How does a helical protein grip a surface that is partly oily and partly polar? This site, on a META domain-containing protein from Acinetobacter ursingii, has strands bearing hydrophobic and charged side chains beside loops rich in hydrogen-bonding groups. A 92-residue minibinder faces it with helices 1 and 3.

Target: MLYQQHWVATEINGFQVESSEKTPQIQFDSSSKRFSGSDGCNQIMGSFNTTDDHLSFGQIASTKMMCPDANSLTATQYQQALAKVTSYRASSQLLVLFDQNGQTLIAFKKADT

Starting binder: SNRIIEELWEEILDFFDEYNDITPETSVEDVEELYRRVQEVLEEIERRLEEDEFYRRNRYDFEMMKRILENLLGDLADKIAEARRRRRRRRQ

This is the structural model for those sequences.
Amino acid sequence: MLYQQHWVATEINGFQVESSEKTPQIQFDSSSKRFSGSDGCNQIMGSFNTTDDHLSFGQIASTKMMCPDANSLTATQYQQALAKVTSYRASSQLLVLFDQNGQTLIAFKKADT
Amino acid sequence: SNRIIEELWEEILDFFDEYNDITPETSVEDVEELYRRVQEVLEEIERRLEEDEFYRRNRYDFEMMKRILENLLGDLADKIAEARRRRRRRRQ
Repeated sequence: MLYQQHWVATEINGFQVESSEKTPQIQFDSSSKRFSGSDGCNQIMGSFNTTDDHLSFGQIASTKMMCPDANSLTATQYQQALAKVTSYRASSQLLVLFDQNGQTLIAFKKADT
Repeated sequence: SNRIIEELWEEILDFFDEYNDITPETSVEDVEELYRRVQEVLEEIERRLEEDEFYRRNRYDFEMMKRILENLLGDLADKIAEARRRRRRRRQ
């Protein structure tokens, strides 16, 4: 259940991400094959492709805001992780993204409504 | 491809679907059984982290699973409390 959901990151590369307005977020539009969201510093968007459990992201477009060093580090780690994604697993409340070796890159929870 | 990690994630995702299926009609016993099954997986991961080199080598993945399961147990405890309140109201 990848679509119709707003996802808020909880884990990036094995580190907990504290919930805040600056937490990385993503959503996927099935009709346009476009994702959009935030890396914790900038708004980001781009294309994605899926087949079964395979997932890949195209080039990431980003705004260019200045952020505190901690937010910029999180944003860098998040975008680097997105670039490595090759597969995903999703339920109604949990999304997990993996690299080509099956290592977990990012975990998301469903955003509170 | 790491099948142990992938299979554990699949089991964890199934727990979340079961959690999402809880309704006011779900018995307290069924919610308690889901809690027990989630707890068993968490305890197995904790044990393996102490005893199994593969788990320690992949500590990032398994510590993440632990945190996610701990949060789900908290959510299930809330659902158990809700189910128990509904049962008491029906008995009055």

All structures and binding changes here are computed by a model that assesses predicted interfaces; none is measured. Every mutation is in the binder, and each step is made on, and compared with, the running best.

## Step 1

What does Ser1Ile + Leu13Phe do? Ser1 has no steady contact, while Leu13, in helix 1, rests on target Arg89, Ala90, Ser91 and Leu94.

Prediction: Predicted binding is greatly improved, and both mutations carry forward. Phe13 keeps those contacts and reaches target Val96. Ile1 remains uninvolved, so fuller hydrophobic packing by the ring is the likely, though unisolated, cause.

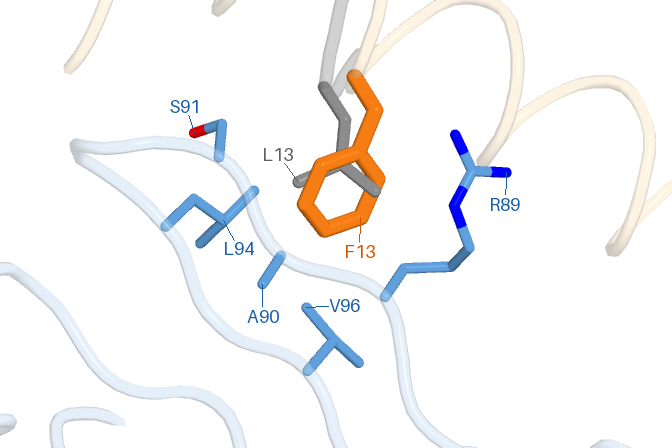
Leu13Phe (old side chain gray, new orange) with target Arg89, Leu94 and Val96 (blue). Throughout, dashed lines are the polar contacts of just the one model drawn; only those that persist from model to model count as bonds in the text.

## Step 2

How does Asn2Leu + Phe13Tyr + Phe16Val fare? Asn2 hydrogen-bonds to the backbone of target Asn101, Phe13 covers the Arg89–Val96 patch, and Phe16 lies against target Gln93 and Leu94.

Prediction: A different pose appears, with predicted binding much reduced. Tyr13 now hydrogen-bonds to target Arg34, and Val16 meets target Met45 and Thr63. The added hydroxyl or lost ring may disfavor the original site.

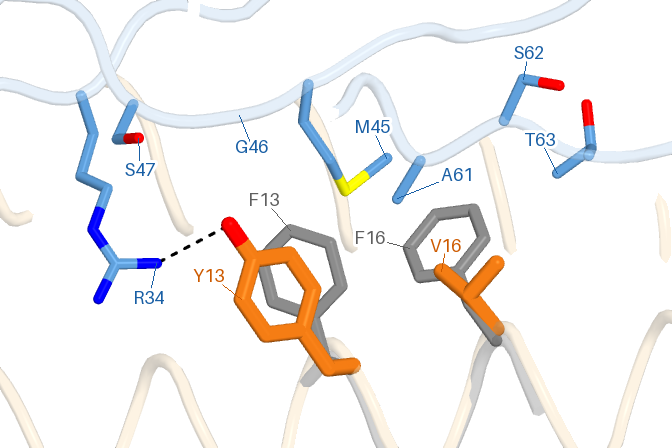
Phe13Tyr and Phe16Val in an overlay, with target Arg34, Met45 and Thr63.

## Step 3

What about Tyr60Gln? In helix 3, Tyr60 only grazes target Asn13, Gly14 and Phe15.

Prediction: Predicted binding is essentially unchanged, so Tyr60 stays. Gln60 hydrogen-bonds to the backbone of target Asn13 and touches Gly14, perhaps just offsetting the cost of shedding water.

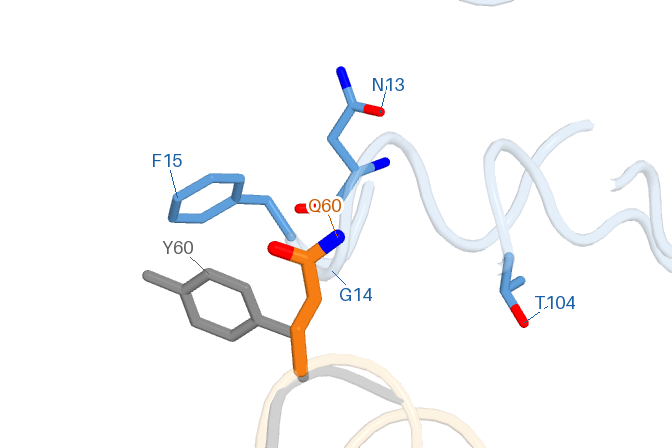
Tyr60Gln with target Asn13, Gly14 and Phe15.

## Step 4

What follows from Arg67Phe + Ala77Glu, in helix 3? Arg67 forms a salt bridge with target Glu11, hydrogen-bonds to Gly14's backbone and touches Gln16. Ala77 has no steady contact.

Prediction: Predicted binding is sharply reduced. Phe67 lies against target Thr10, Glu11 and Gln16, while Glu77 finds no partner. Losing arginine's polar bonds may be responsible.

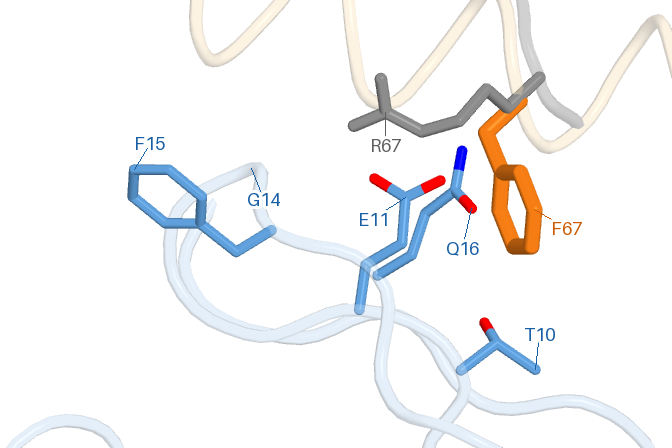
Arg67Phe with target Thr10, Glu11 and Gln16.

## Step 5

How does Ile12Val + Phe13Leu compare? Ile12 brushes target Leu94, and Phe13 packs on the patch around it.

Prediction: No reliable pose emerges, and predicted binding is greatly reduced. Both side chains shrink, plausibly leaving the patch underfilled.

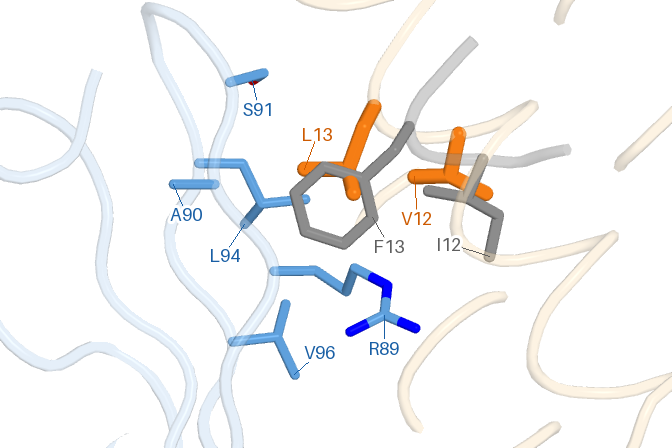
Phe13Leu and Ile12Val with target Arg89, Leu94 and Val96.

## Step 6

What does Asn2His + Tyr19Arg do in helix 1? Asn2 bonds to the backbone of target Asn101, and Tyr19 leans on target Gln93.

Prediction: Predicted binding is reduced. Both replacements merely skim those partners, and either loosened contact could explain the loss.

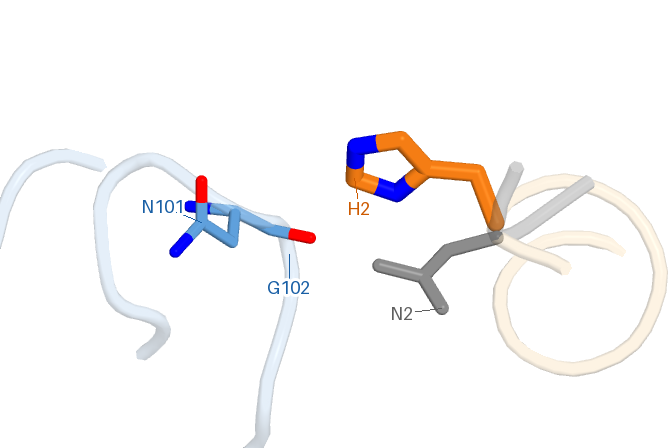
Asn2His with target Asn101 and Gly102.

## Step 7

And Glu10Pro + Phe13Thr? Binder Glu10 forms a salt bridge with target Arg89, which Phe13 also touches.

Prediction: Predicted binding is heavily reduced, with no dependable pose. Proline may distort helix 1, and threonine offers far less hydrophobic surface.

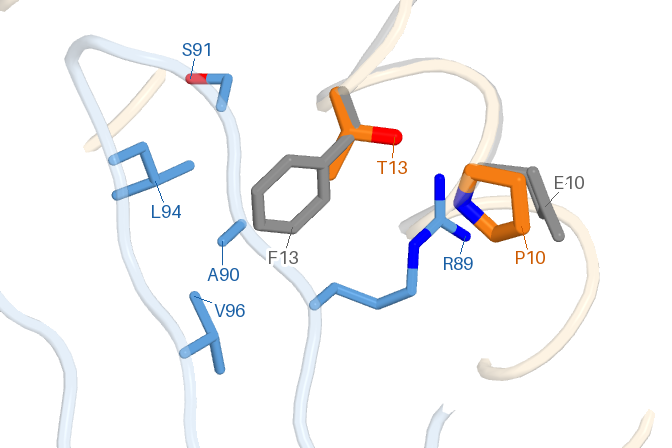
Phe13Thr and Glu10Pro in an overlay, with target Arg89, Leu94 and Val96.

## Step 8

What does Arg67Phe do alone? Arg67 still engages target Glu11, Gly14 and Gln16.

Prediction: This mutation suffices to leave predicted binding greatly reduced and the pose uncertain. In this design, arginine's polar bonds seem to steady helix 3.

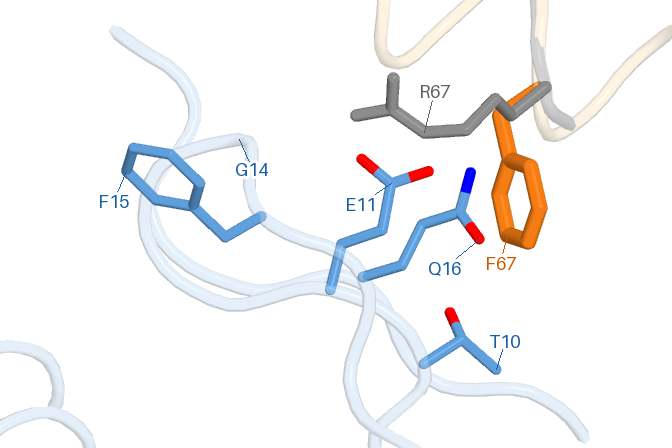
Arg67Phe with target Glu11, Gly14 and Gln16.

## Step 9

How does Ile5Glu + Met64Lys + Ile68Trp fare? Ile5 grazes target Gly102. From helix 3, Met64 contacts target Glu11 and Thr104, and Ile68 contacts target Leu94.

Prediction: The model cannot place the binder confidently, and predicted binding is much reduced. Burying lysine's charge or fitting in bulky tryptophan may be costly.

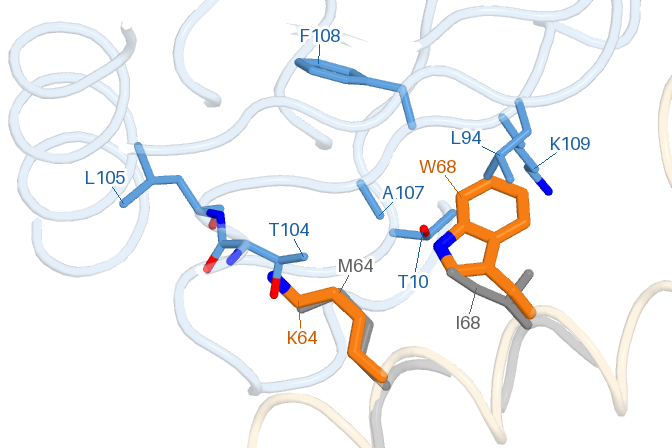
Ile68Trp and Met64Lys in an overlay, with target Leu94 and Thr104.

## Step 10

What comes of Ile5Val + Trp9Phe + Asp61His? Ile5 brushes target Gly102, and Trp9 covers target Val96, Phe98 and Thr104. Asp61 hydrogen-bonds to Thr104's backbone and side chain.

Prediction: Predicted binding is strongly reduced, and the pose is unresolved. Altering both Trp9 and Asp61 probably weakens each helix's hold around target Thr104.

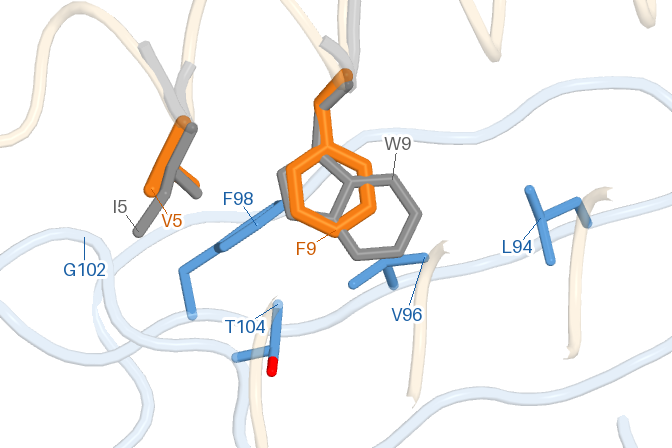
Trp9Phe and Ile5Val with target Val96, Phe98 and Thr104.

## Step 11

What about Tyr19Glu + Tyr60Phe + Asp61Ser? Tyr19 touches target Gln93, Tyr60 skims the loop around target Gly14, and Asp61 bonds to target Thr104.

Prediction: The result is reduced predicted binding. Glu19 hydrogen-bonds to target Gln93, Phe60 touches Gly14, and Ser61 bonds to Gln103 and Thr104. Asp61's backbone bond is gone, which may outweigh these additions.

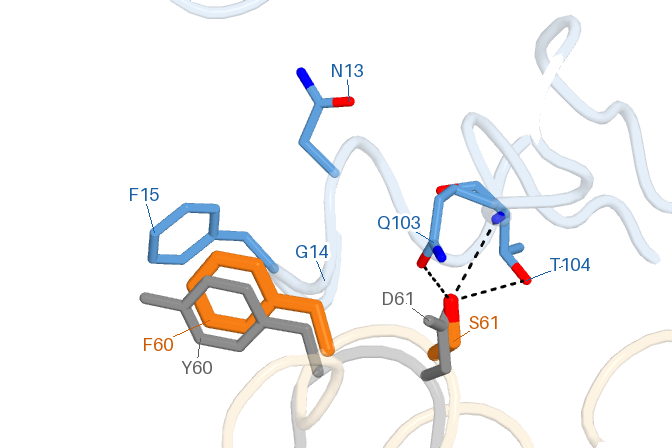
Asp61Ser and Tyr60Phe with target Gly14, Gln103 and Thr104.

## Step 12

How does Phe16Met + Ile68Leu compare? Both original residues pack against target Leu94, and Phe16 also meets Gln93.

Prediction: Predicted binding is greatly reduced, without a trustworthy pose. Both replacements are hydrophobic, suggesting that shape matters around target Leu94.

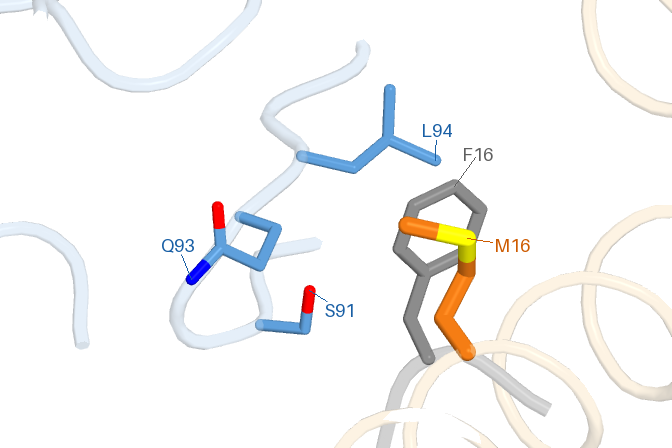
Phe16Met with target Ser91, Gln93 and Leu94.

## Step 13

What does Asn2Arg do? Near the start of helix 1, Asn2 bonds to the backbone of target Asn101.

Prediction: It leaves predicted binding about unchanged and is not kept. Arg2 preserves the bond and packs against that residue, apparently an equivalent hydrogen-bond donor.

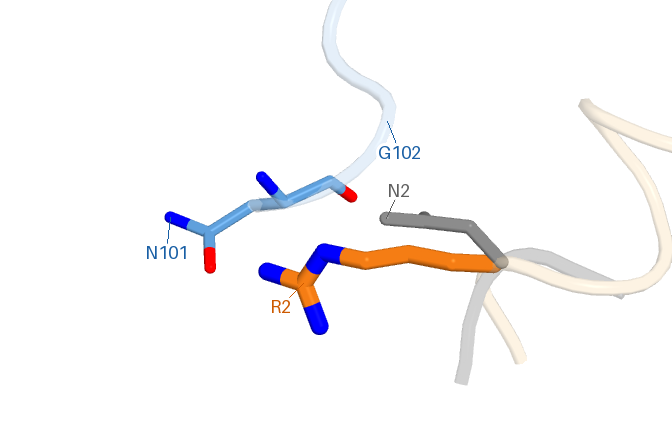
Asn2Arg with target Asn101 and Gly102.

## Step 14

What follows from Phe13Leu + Asp17Gln + Met64Val? Phe13 covers the patch around target Leu94, Asp17 grazes target Ser91, and Met64 contacts target Glu11 and Thr104.

Prediction: Again the pose is uncertain and predicted binding much reduced. Smaller side chains at 13 and 64 may loosen both helices.

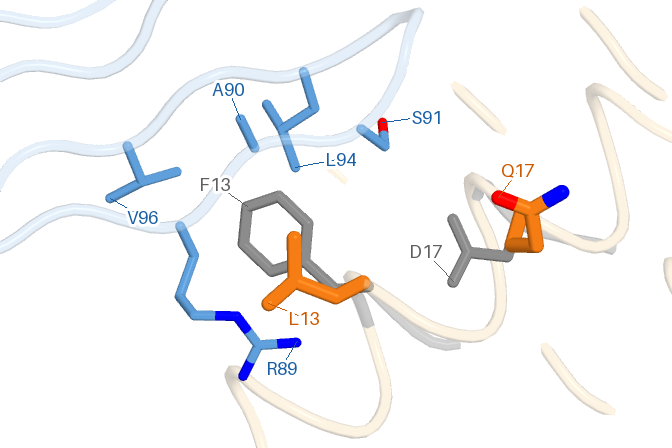
Phe13Leu and Asp17Gln in an overlay, with target Ser91, Leu94 and Val96.

## Step 15

And Glu10Ala? Binder Glu10 pairs with the charge of target Arg89.

Prediction: Predicted binding is virtually unchanged, and Glu10 stays. Ala10 scarcely reaches target Arg89, so the salt bridge seems dispensable, perhaps because water competes for both charges.

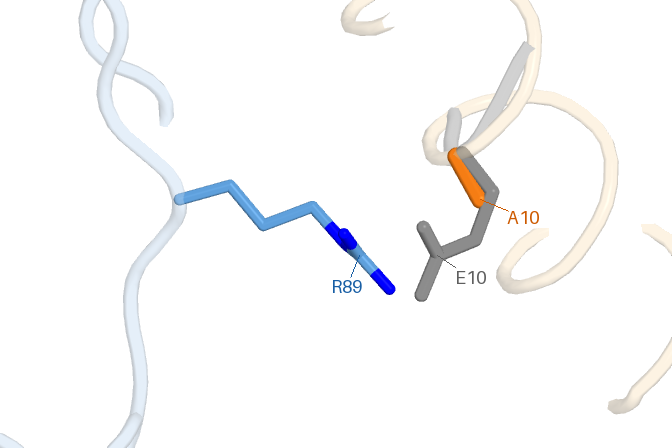
Glu10Ala with target Arg89.

## Step 16

How does Phe16Ile + Arg67Ile fare? Phe16 rests on target Gln93 and Leu94, while Arg67 engages target Glu11, Gly14 and Gln16.

Prediction: No credible pose forms, and predicted binding is sharply reduced. Isoleucine supplies neither a flat ring nor polar bonds, and either loss could matter.

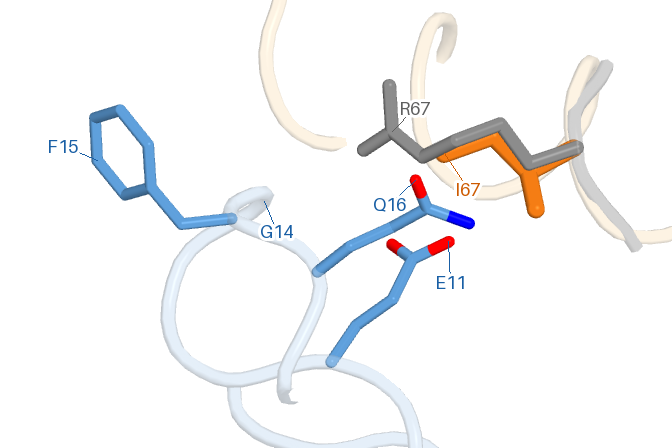
Arg67Ile with target Glu11, Gly14 and Gln16.

## Step 17

What does Asn2Arg + Asn20Asp + Tyr60Gln do? Asn2 bonds to target Asn101, Asn20 in helix 1 bonds to target Ser92, and Tyr60 skims the loop around target Gly14.

Prediction: Predicted binding is improved, and all three carry forward. Arg2 only brushes target Asn101, Asp20 keeps the Ser92 bond, and Gln60 bonds to Asn13's backbone while packing on Asn13 and Gly14. Arg2 and Gln60 are neutral singly, so the gain may reflect Asp20, a charged hydrogen-bond acceptor, or the combination.

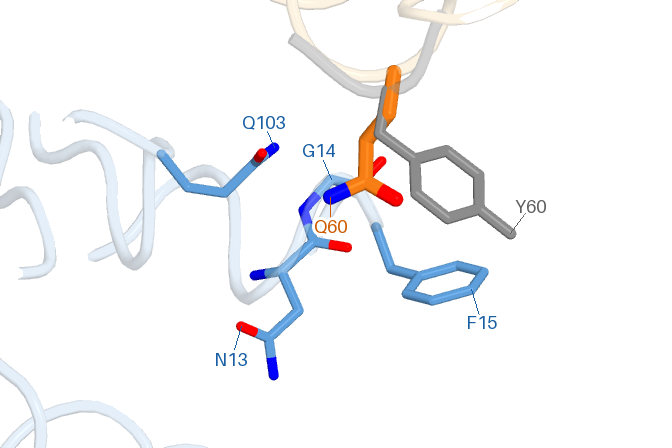
Tyr60Gln with target Asn13, Gly14 and Gln103.

## Step 18

What does Arg67Phe do in this running best? Arg67 pairs with target Glu11 and touches Gln16, but no longer bonds to Gly14.

Prediction: This time predicted binding is improved, and the mutation is kept. Phe67 packs on target Glu11 and Gln16. Binder Gln60 trades its Asn13 bond for one to target Thr104's backbone, and both it and Asp61 now touch target Gln103. This support may steady helix 3 without arginine, which could explain the contrast with steps 4 and 8.

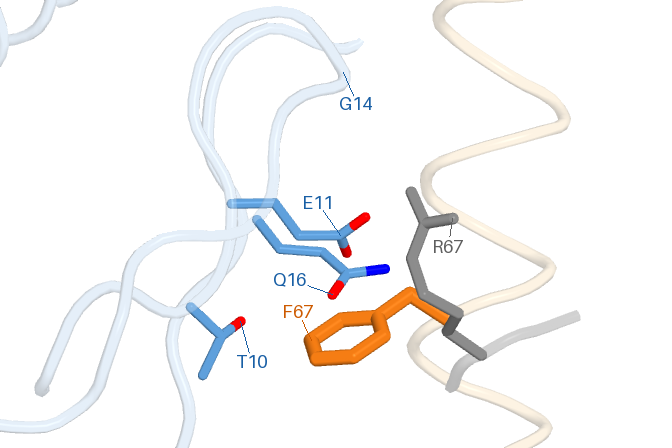
Arg67Phe with target Glu11, Gly14 and Gln16.

## The design and its target

The overall best carries Ser1Ile + Asn2Arg + Leu13Phe + Asn20Asp + Tyr60Gln + Arg67Phe. Its modelled interface is confident, and predicted binding is greatly improved over the start.

Final binder: IRRIIEELWEEIFDFFDEYDDITPETSVEDVEELYRRVQEVLEEIERRLEEDEFYRRNRQDFEMMKFILENLLGDLADKIAEARRRRRRRRQ

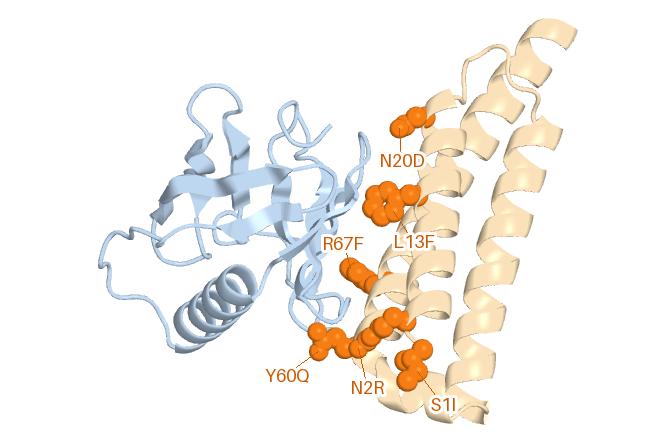
The final complex, target pale blue and binder pale orange, with side chains that differ from the start as orange spheres.

The predictions favor a closely fitted hydrophobic center: binder Trp9 on target Val96, Phe98 and Thr104; Phe13 across Arg89, Leu94 and Val96; Phe16 and Ile68 on Leu94; and Met64 against Glu11 and the Thr104–Ile106 stretch.

Around it, they favor hydrogen-bonding side chains: binder Arg2 for target Asn101's backbone, Asp20 for Ser92 and Gln93, and Gln60 and Asp61 for Thr104. Binder Glu10's salt bridge appears optional. Position 67, facing target Glu11 and Gln16, depends on context, favoring arginine before Arg2, Asp20 and Gln60 arrive and phenylalanine afterward.

The predictions argue against shrinking, reshaping or adding polarity to the hydrophobic center, putting proline in helix 1, or replacing Asp61, although those warnings all come from combined mutations.